# Refining a nanobody against a basic, mixed-character surface

The surface covered here is rich in positive charge, with apolar and aromatic patches between the lysines and arginines. It belongs to a polymerase nucleotidyl transferase domain-containing protein from Gammaproteobacteria, and the sequence shown may be one domain of it. The binder is a nanobody, a single antibody domain that reaches its target mainly through three loops, CDR1 to CDR3.

Target sequence: MADTSPIRDSSGNAILLPSLAEVERMLRRNLWSKRKYTILAAHVVGSVAKGTATPDSDIDIALVIPKVRGKSSLKVTEGYHSRFSFDHQMPHFHGRRIDIQFFYEESRVLDTYSKLPLQGES

Starting nanobody sequence: QVQLVESGGGVVQAGGSLRLSCAASGSDFSRKHYAWYRQAPGNVRRLVAAIPVFFSDGNYEDSVRGRFTISRDNAENTVSLQMNSLKPEDTAIYYCNVLPDGGDDDGDEDSWGQGTQVTVSS

Residues are numbered sequentially along each chain. All of this is in silico: the structures and the outcomes come from a model's judgement of the interface, and nothing has been measured.

In the starting model, CDR1 places Arg31 against the target's Glu78, an acidic spot on a mostly basic surface. CDR2 covers the target's Leu74, Gln101, Thr112 and Tyr113 and reaches Lys50. CDR3 runs along the target's Arg108 and the loop from Lys67 to Ser72. Each variant below is compared with the working design, which changes only when a variant improves on it.

## 1. Positions 99 and 101

What happens in CDR3 with leucine 99 to phenylalanine and aspartate 101 to glycine? The pair is predicted to be strongly damaging, and the working design stays as it is. Leu99 packs against the target's Arg108 and Val109, while Asp101 hydrogen-bonds to Ser73 and to the backbone of Ser73 and Leu74. The model cannot place the variant reliably, so its new contacts are unknown. Glycine has no side chain to make those hydrogen bonds, which may be part of the cost, but the two substitutions are not separated.

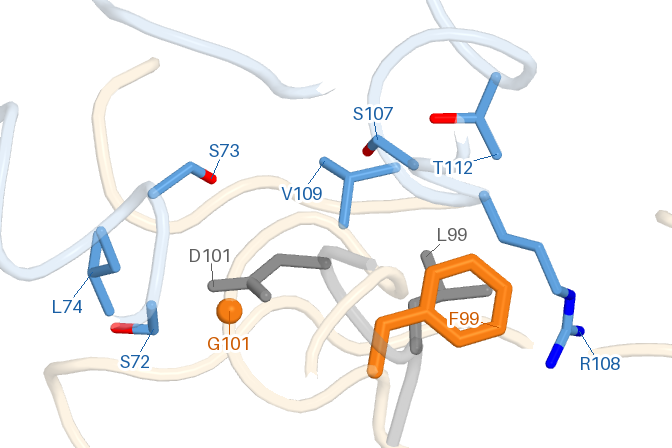
Leucine 99 to phenylalanine and aspartate 101 to glycine, laid onto the earlier design's pose, near the target's Ser72, Ser73, Leu74, Ser107, Arg108, Val109 and Thr112; old side chains are gray, new ones orange and target residues blue. In every panel, a dashed line is a polar contact in that particular model; the text goes by what most predictions agree on, which may be fewer bonds.

## 2. Positions 57 and 97

Could aspartate 57 to leucine in CDR2 be combined with asparagine 97 to aspartate in CDR3? The calculation strongly disfavors it, and neither substitution is kept. Asp57 only grazes the target's Lys50, whereas Asn97 hydrogen-bonds to Arg108. Again the variant has no dependable pose. Leucine removes a negative charge near a lysine, a plausible loss, yet aspartate 97 adds one near an arginine, so simple charge counting does not explain the result.

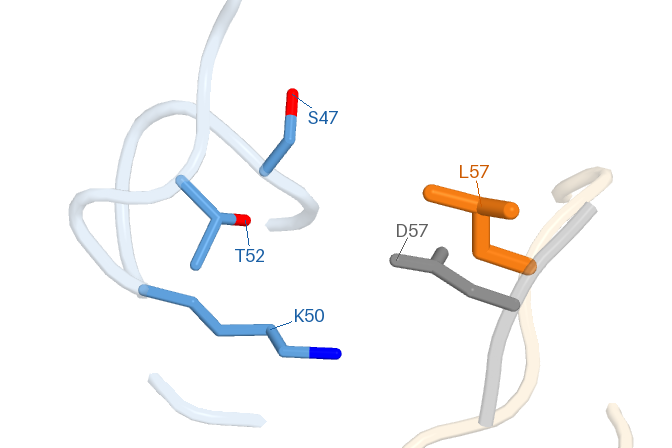
Aspartate 57 to leucine, with the target's Ser47, Lys50 and Thr52.

## 3. Position 55

How does phenylalanine 55 to leucine fare in CDR2? It is expected to help, and leucine 55 joins the working design. The phenylalanine packs on the target's Val45, Asp60, Gln101 and Tyr113; the leucine keeps only Tyr113. Fewer contacts with a better outcome suggests that the large aromatic ring is not well suited to this partly polar spot.

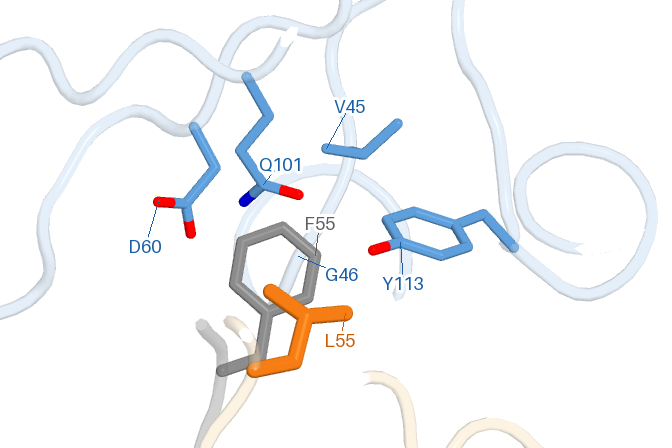
Phenylalanine 55 to leucine, with the target's Val45, Gly46, Asp60, Gln101 and Tyr113.

## 4. Positions 58 and 99

What if glycine 58 becomes aspartate in CDR2 while leucine 99 becomes threonine in CDR3? Predicted affinity is lower, and both are dropped. Residue 58 keeps its backbone hydrogen bond to the target's Lys50. Thr99 still packs on Arg108 and Val109 but loses the contact with Thr112 that Leu99 has in the working design. Asp104 gains a salt bridge with Lys67, while Asn59 loses its hydrogen bond to Lys50 and Asn97 its bond to Arg108. Threonine's smaller, more polar side chain may fill the site less well, though the pair leaves this open.

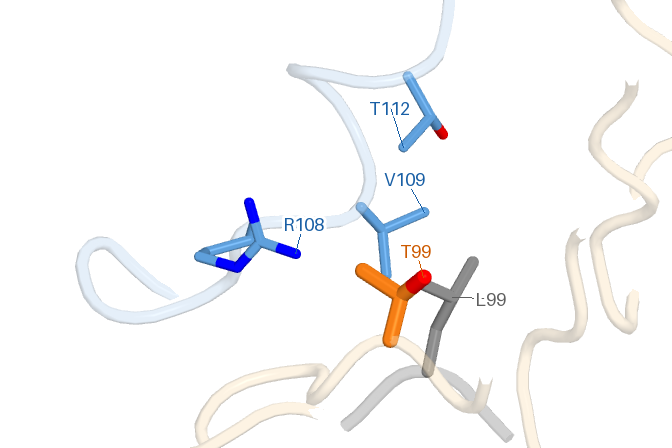
Leucine 99 to threonine, with the target's Arg108, Val109 and Thr112.

## 5. Position 31

Can arginine 31 to leucine serve in CDR1? The model predicts heavy damage, so the arginine stays. Arg31 packs on the target's Leu74 and forms a salt bridge with Glu78. No reliable pose emerges for the leucine variant, but an uncharged side chain cannot make that salt bridge, and its loss is the likeliest reason.

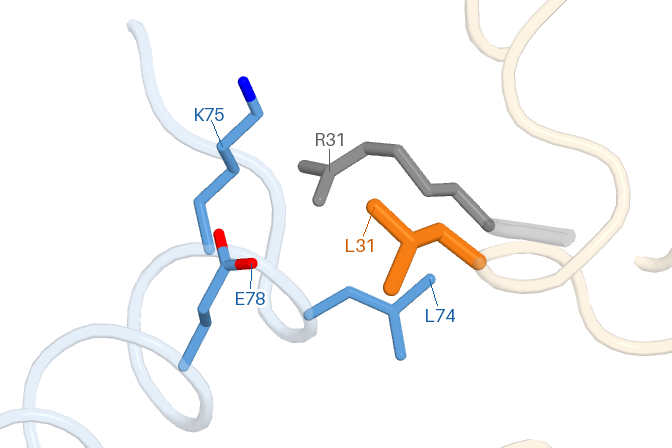
Arginine 31 to leucine, with the target's Leu74, Lys75 and Glu78.

## 6. Position 102

Is there a use for a large aromatic here, with glycine 102 to tyrosine in CDR3? It is expected to hurt, and the glycine remains. Gly102 offers a backbone hydrogen bond to the target's Lys67. Tyr102 loses it and only skims the residues around it, while Pro100 loses its backbone pairing with Arg108 and Asp104 its bond to the backbone of Gly70. The likely reason is size: a bulky side chain seems to disturb a loop that sits close to the target.

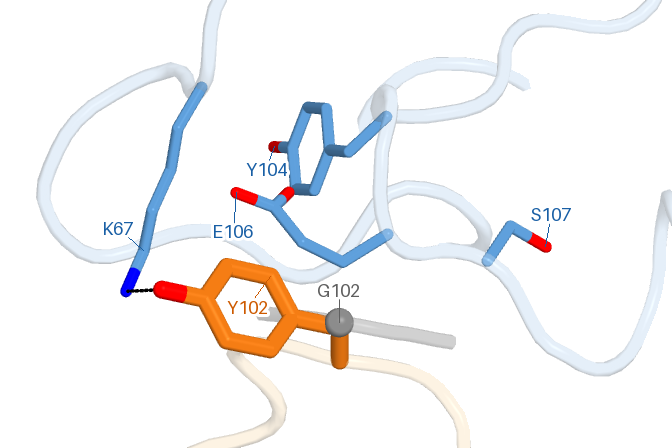
Glycine 102 to tyrosine, with the target's Lys67, Tyr104, Glu106 and Ser107.

## 7. Positions 54 and 100

What do phenylalanine 54 to leucine in CDR2 and proline 100 to serine in CDR3 do together? The pair is predicted to be advantageous, and both enter the working design. Leu54 still packs on the target's Leu74, Thr77 and Gln101, giving up only His81. Ser100 keeps the backbone pairing with Arg108 but not the proline's packing on it, and Asp110 now packs there. A smaller apolar side chain evidently suffices at 54, but the contacts do not show where the gain comes from.

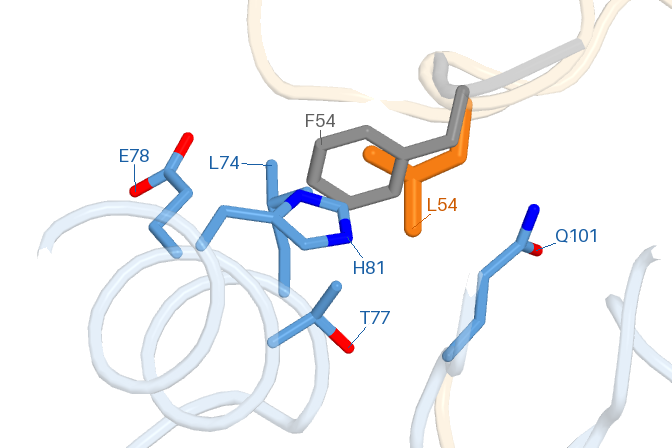
Phenylalanine 54 to leucine, with the target's Leu74, Thr77, Glu78, His81 and Gln101.

## 8. Positions 59 and 103

Would asparagine 59 to glutamate in CDR2, with glycine 103 to valine in CDR3, improve the fit? The calculation disfavors the pair, which is not carried forward. On paper Glu59 does well: it trades a hydrogen bond to the target's Lys50 for a salt bridge, packs on Thr112 and Tyr113, and bonds to Ser114. Val103 packs on Ser72. Elsewhere, Arg31 loses its packing on Leu74, Asn97 its bond to Arg108 and Asp101 its packing on Ser72. Those losses may outweigh the local gains.

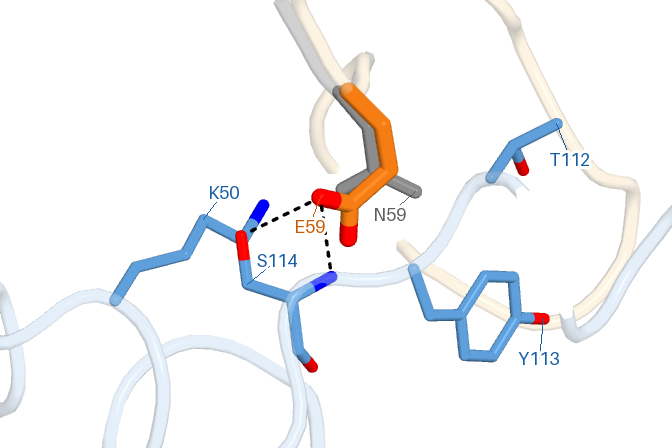
Asparagine 59 to glutamate, with the target's Lys50, Thr112, Tyr113 and Ser114.

## 9. Positions 102 and 103

How do glycine 102 to serine and glycine 103 to tyrosine behave as neighbors in CDR3? Predicted affinity is far lower, and both glycines stay. Ser102 packs on the target's Ser72 but lacks the backbone bond to Lys67, and Tyr103 makes only marginal contact with that lysine. Asp105 also loses its packing on Gly70 and Lys71. Added bulk in this tight stretch is a reasonable suspect, with the two shares unresolved.

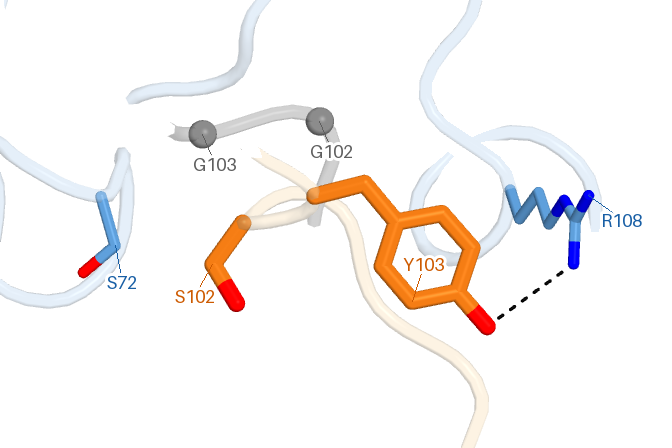
Glycine 102 to serine and glycine 103 to tyrosine, with the earlier binder laid onto the new pose, near the target's Ser72 and Arg108.

## 10. Positions 55 and 58

What follows from leucine 55 to glutamate and glycine 58 to proline, both in CDR2? This variant is favored by the calculation and becomes the working design. Glu55 keeps the packing on the target's Tyr113 and adds a salt bridge with Lys50. Pro58 preserves the backbone hydrogen bond to Lys50, and Asp57 gains one too. A negative side chain beside a lysine is a sensible explanation, although proline's share is unknown.

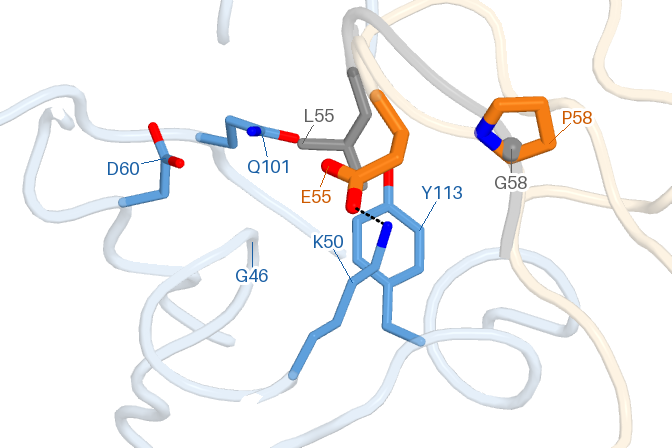
Leucine 55 to glutamate and glycine 58 to proline, with the target's Gly46, Lys50, Asp60, Gln101 and Tyr113.

## 11. Positions 58 and 110

Can proline 58 to glutamine in CDR2 go with aspartate 110 to asparagine in CDR3? The pair is predicted to be severely damaging and is set aside. Gln58 retains the backbone bond to the target's Lys50. Asp110, however, packs on Arg108 and forms a salt bridge with it, while Asn110 holds no lasting contact. Asparagine is neutral and cannot replace that salt bridge, which probably matters, though glutamine may contribute.

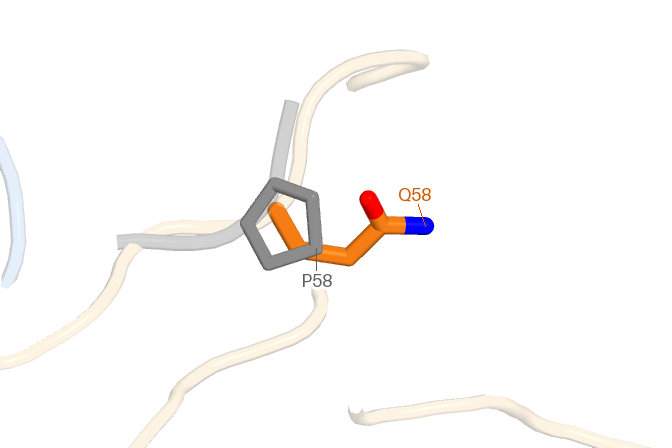
Proline 58 to glutamine, with no target residue close enough to be drawn.

## 12. Position 105

Does aspartate 105 to isoleucine in CDR3 change anything? It is predicted to be tolerated, with about the same result, so the working design keeps its aspartate. Both side chains pack on the target's Gly70, Lys71 and Ser72. The match suggests that charge counts for little at this position.

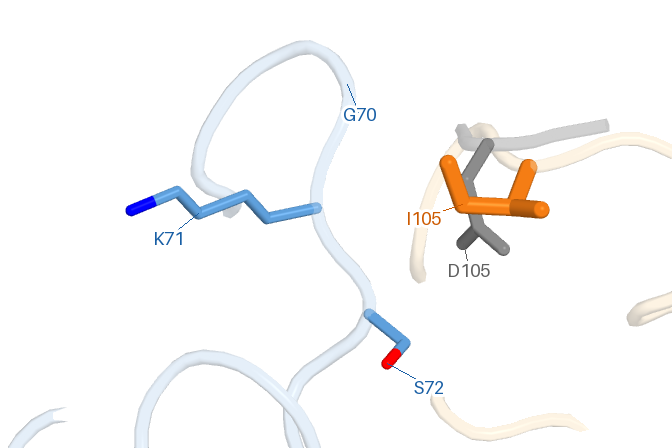
Aspartate 105 to isoleucine, with the target's Gly70, Lys71 and Ser72.

## 13. Position 100

Might serine 100 to aspartate add useful charge to CDR3? It is expected to hurt, and serine stays. Ser100 pairs backbone to backbone with the target's Arg108; Asp100 loses this and settles on nothing. Pro52 also leaves Val109, and Leu99 leaves Thr112. Keeping the backbone pairing appears to be worth more than a negative charge near the arginine.

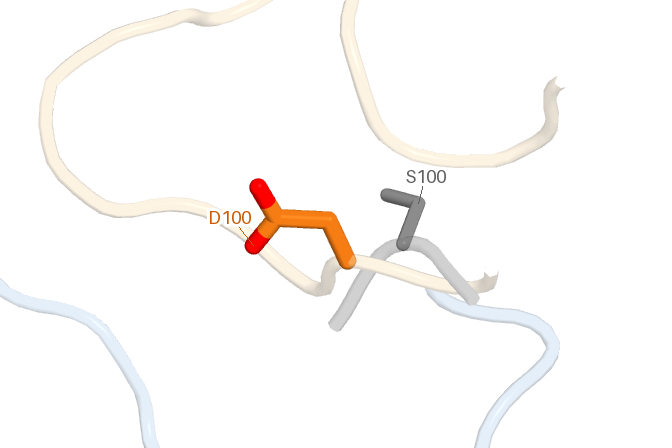
Serine 100 to aspartate, with no target residue close enough to be drawn.

## 14. Positions 58 and 105

What is the effect of proline 58 to glycine in CDR2 with aspartate 105 to serine in CDR3? Together they are predicted to be advantageous, and both are adopted. Gly58 merely brushes the target's Lys50, and Ser105 packs on Lys71 alone. Hydrogen bonds to Lys50 from Asn59 and the Asp57 backbone disappear, while Glu55 gains one to Gln101 and Asn59 one to Thr112. This exchange does not clearly account for the improvement.

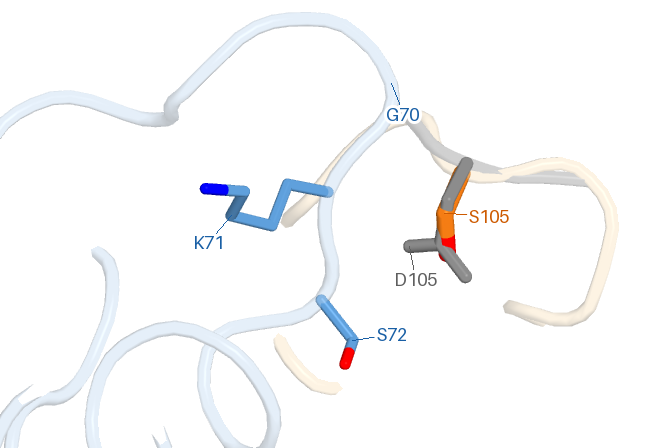
Aspartate 105 to serine, with the target's Gly70, Lys71 and Ser72.

## 15. Positions 31 and 55

How does the interface respond to arginine 31 to serine in CDR1 and glutamate 55 to phenylalanine in CDR2? Predicted affinity is lower, and neither is retained. Ser31 scarcely meets the target's Leu74 and has no salt bridge with Glu78. Phe55 packs on Asp60 and Tyr113 but gives up the hydrogen bond to Gln101. Losing a charge and a polar contact fits the decline, without dividing the blame.

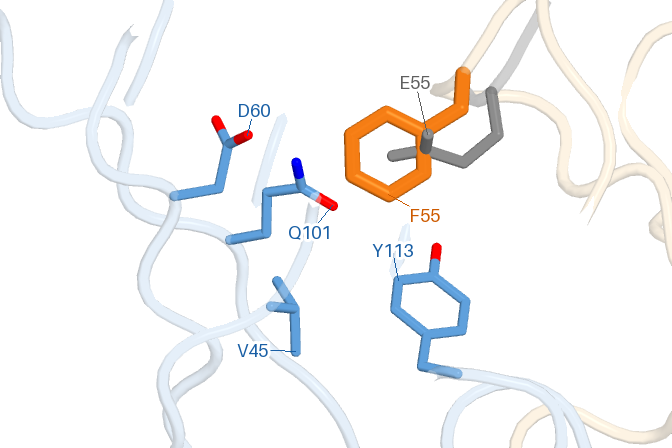
Glutamate 55 to phenylalanine, with the target's Val45, Asp60, Gln101 and Tyr113.

## 16. Position 99

Is a minimal side chain enough, with leucine 99 to alanine in CDR3? The substitution is disfavored by the calculation, and leucine remains. Ala99 still packs on the target's Arg108 and Val109 but no longer reaches Thr112. Glu55 and Asn59 regain contacts with Lys50, yet the variant still falls behind. The smaller apolar surface is the probable cause.

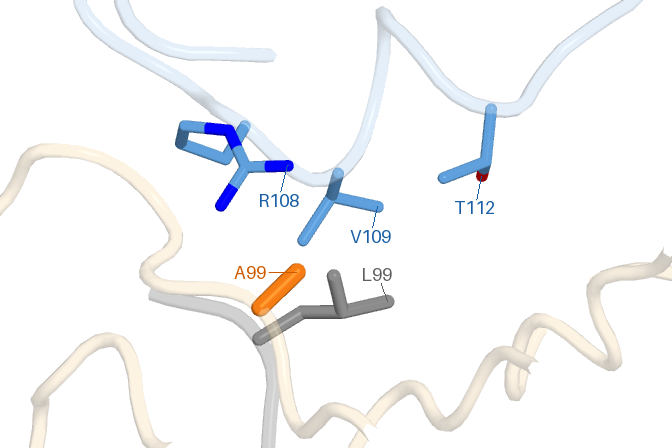
Leucine 99 to alanine, with the target's Arg108, Val109 and Thr112.

## The final design

The overall best is the working design reached with glycine 58 and serine 105. Relative to the start it carries leucine 54, glutamate 55, serine 100 and serine 105; position 58 is back to glycine. Its predicted gain over the start is large, and the model is confident of the interface.

Final nanobody sequence: QVQLVESGGGVVQAGGSLRLSCAASGSDFSRKHYAWYRQAPGNVRRLVAAIPVLESDGNYEDSVRGRFTISRDNAENTVSLQMNSLKPEDTAIYYCNVLSDGGDSDGDEDSWGQGTQVTVSS

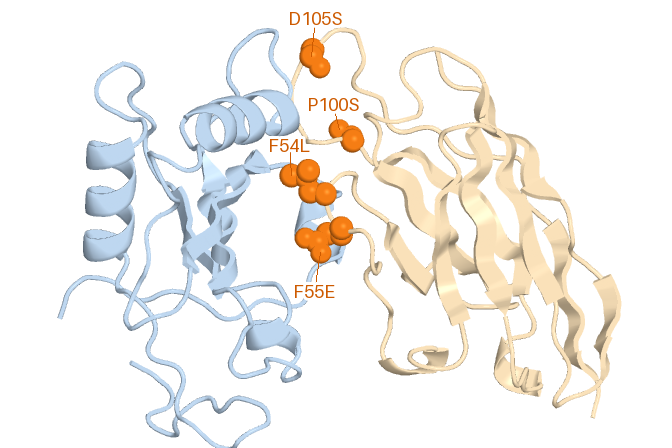
The whole final complex, with the target pale blue, the binder pale orange and the side chains that differ from the start shown as orange spheres.

## What this target wants from a binder

The predictions favor a positive side chain at 31 to meet the target's Glu78: leucine alone is very costly, and serine appears in a losing pair. They favor leucine at 99, where alanine alone does worse and phenylalanine and threonine appear only in losing pairs.

In CDR2, leucine is a sound choice at 54. At 55, leucine improves on phenylalanine, and glutamate does well in company, near Lys50 and Gln101. Glycine and proline at 58 both occur in successful pairs, so neither is clearly required.

In CDR3, glycine is the safer choice at 102, since tyrosine alone hurts and serine fails alongside a change at 103. Position 100 should keep its backbone pairing with Arg108, which serine does and aspartate does not. Aspartate at 110 suits that same arginine, and aspartate at 101 suits the Ser73 region, though both were tested only in pairs. Position 105 is forgiving.

Above all, avoid bulk in the tight glycine stretch of CDR3, and do not assume that extra contacts or extra negative charge will help: several variants gain one or the other and are still predicted to bind less well.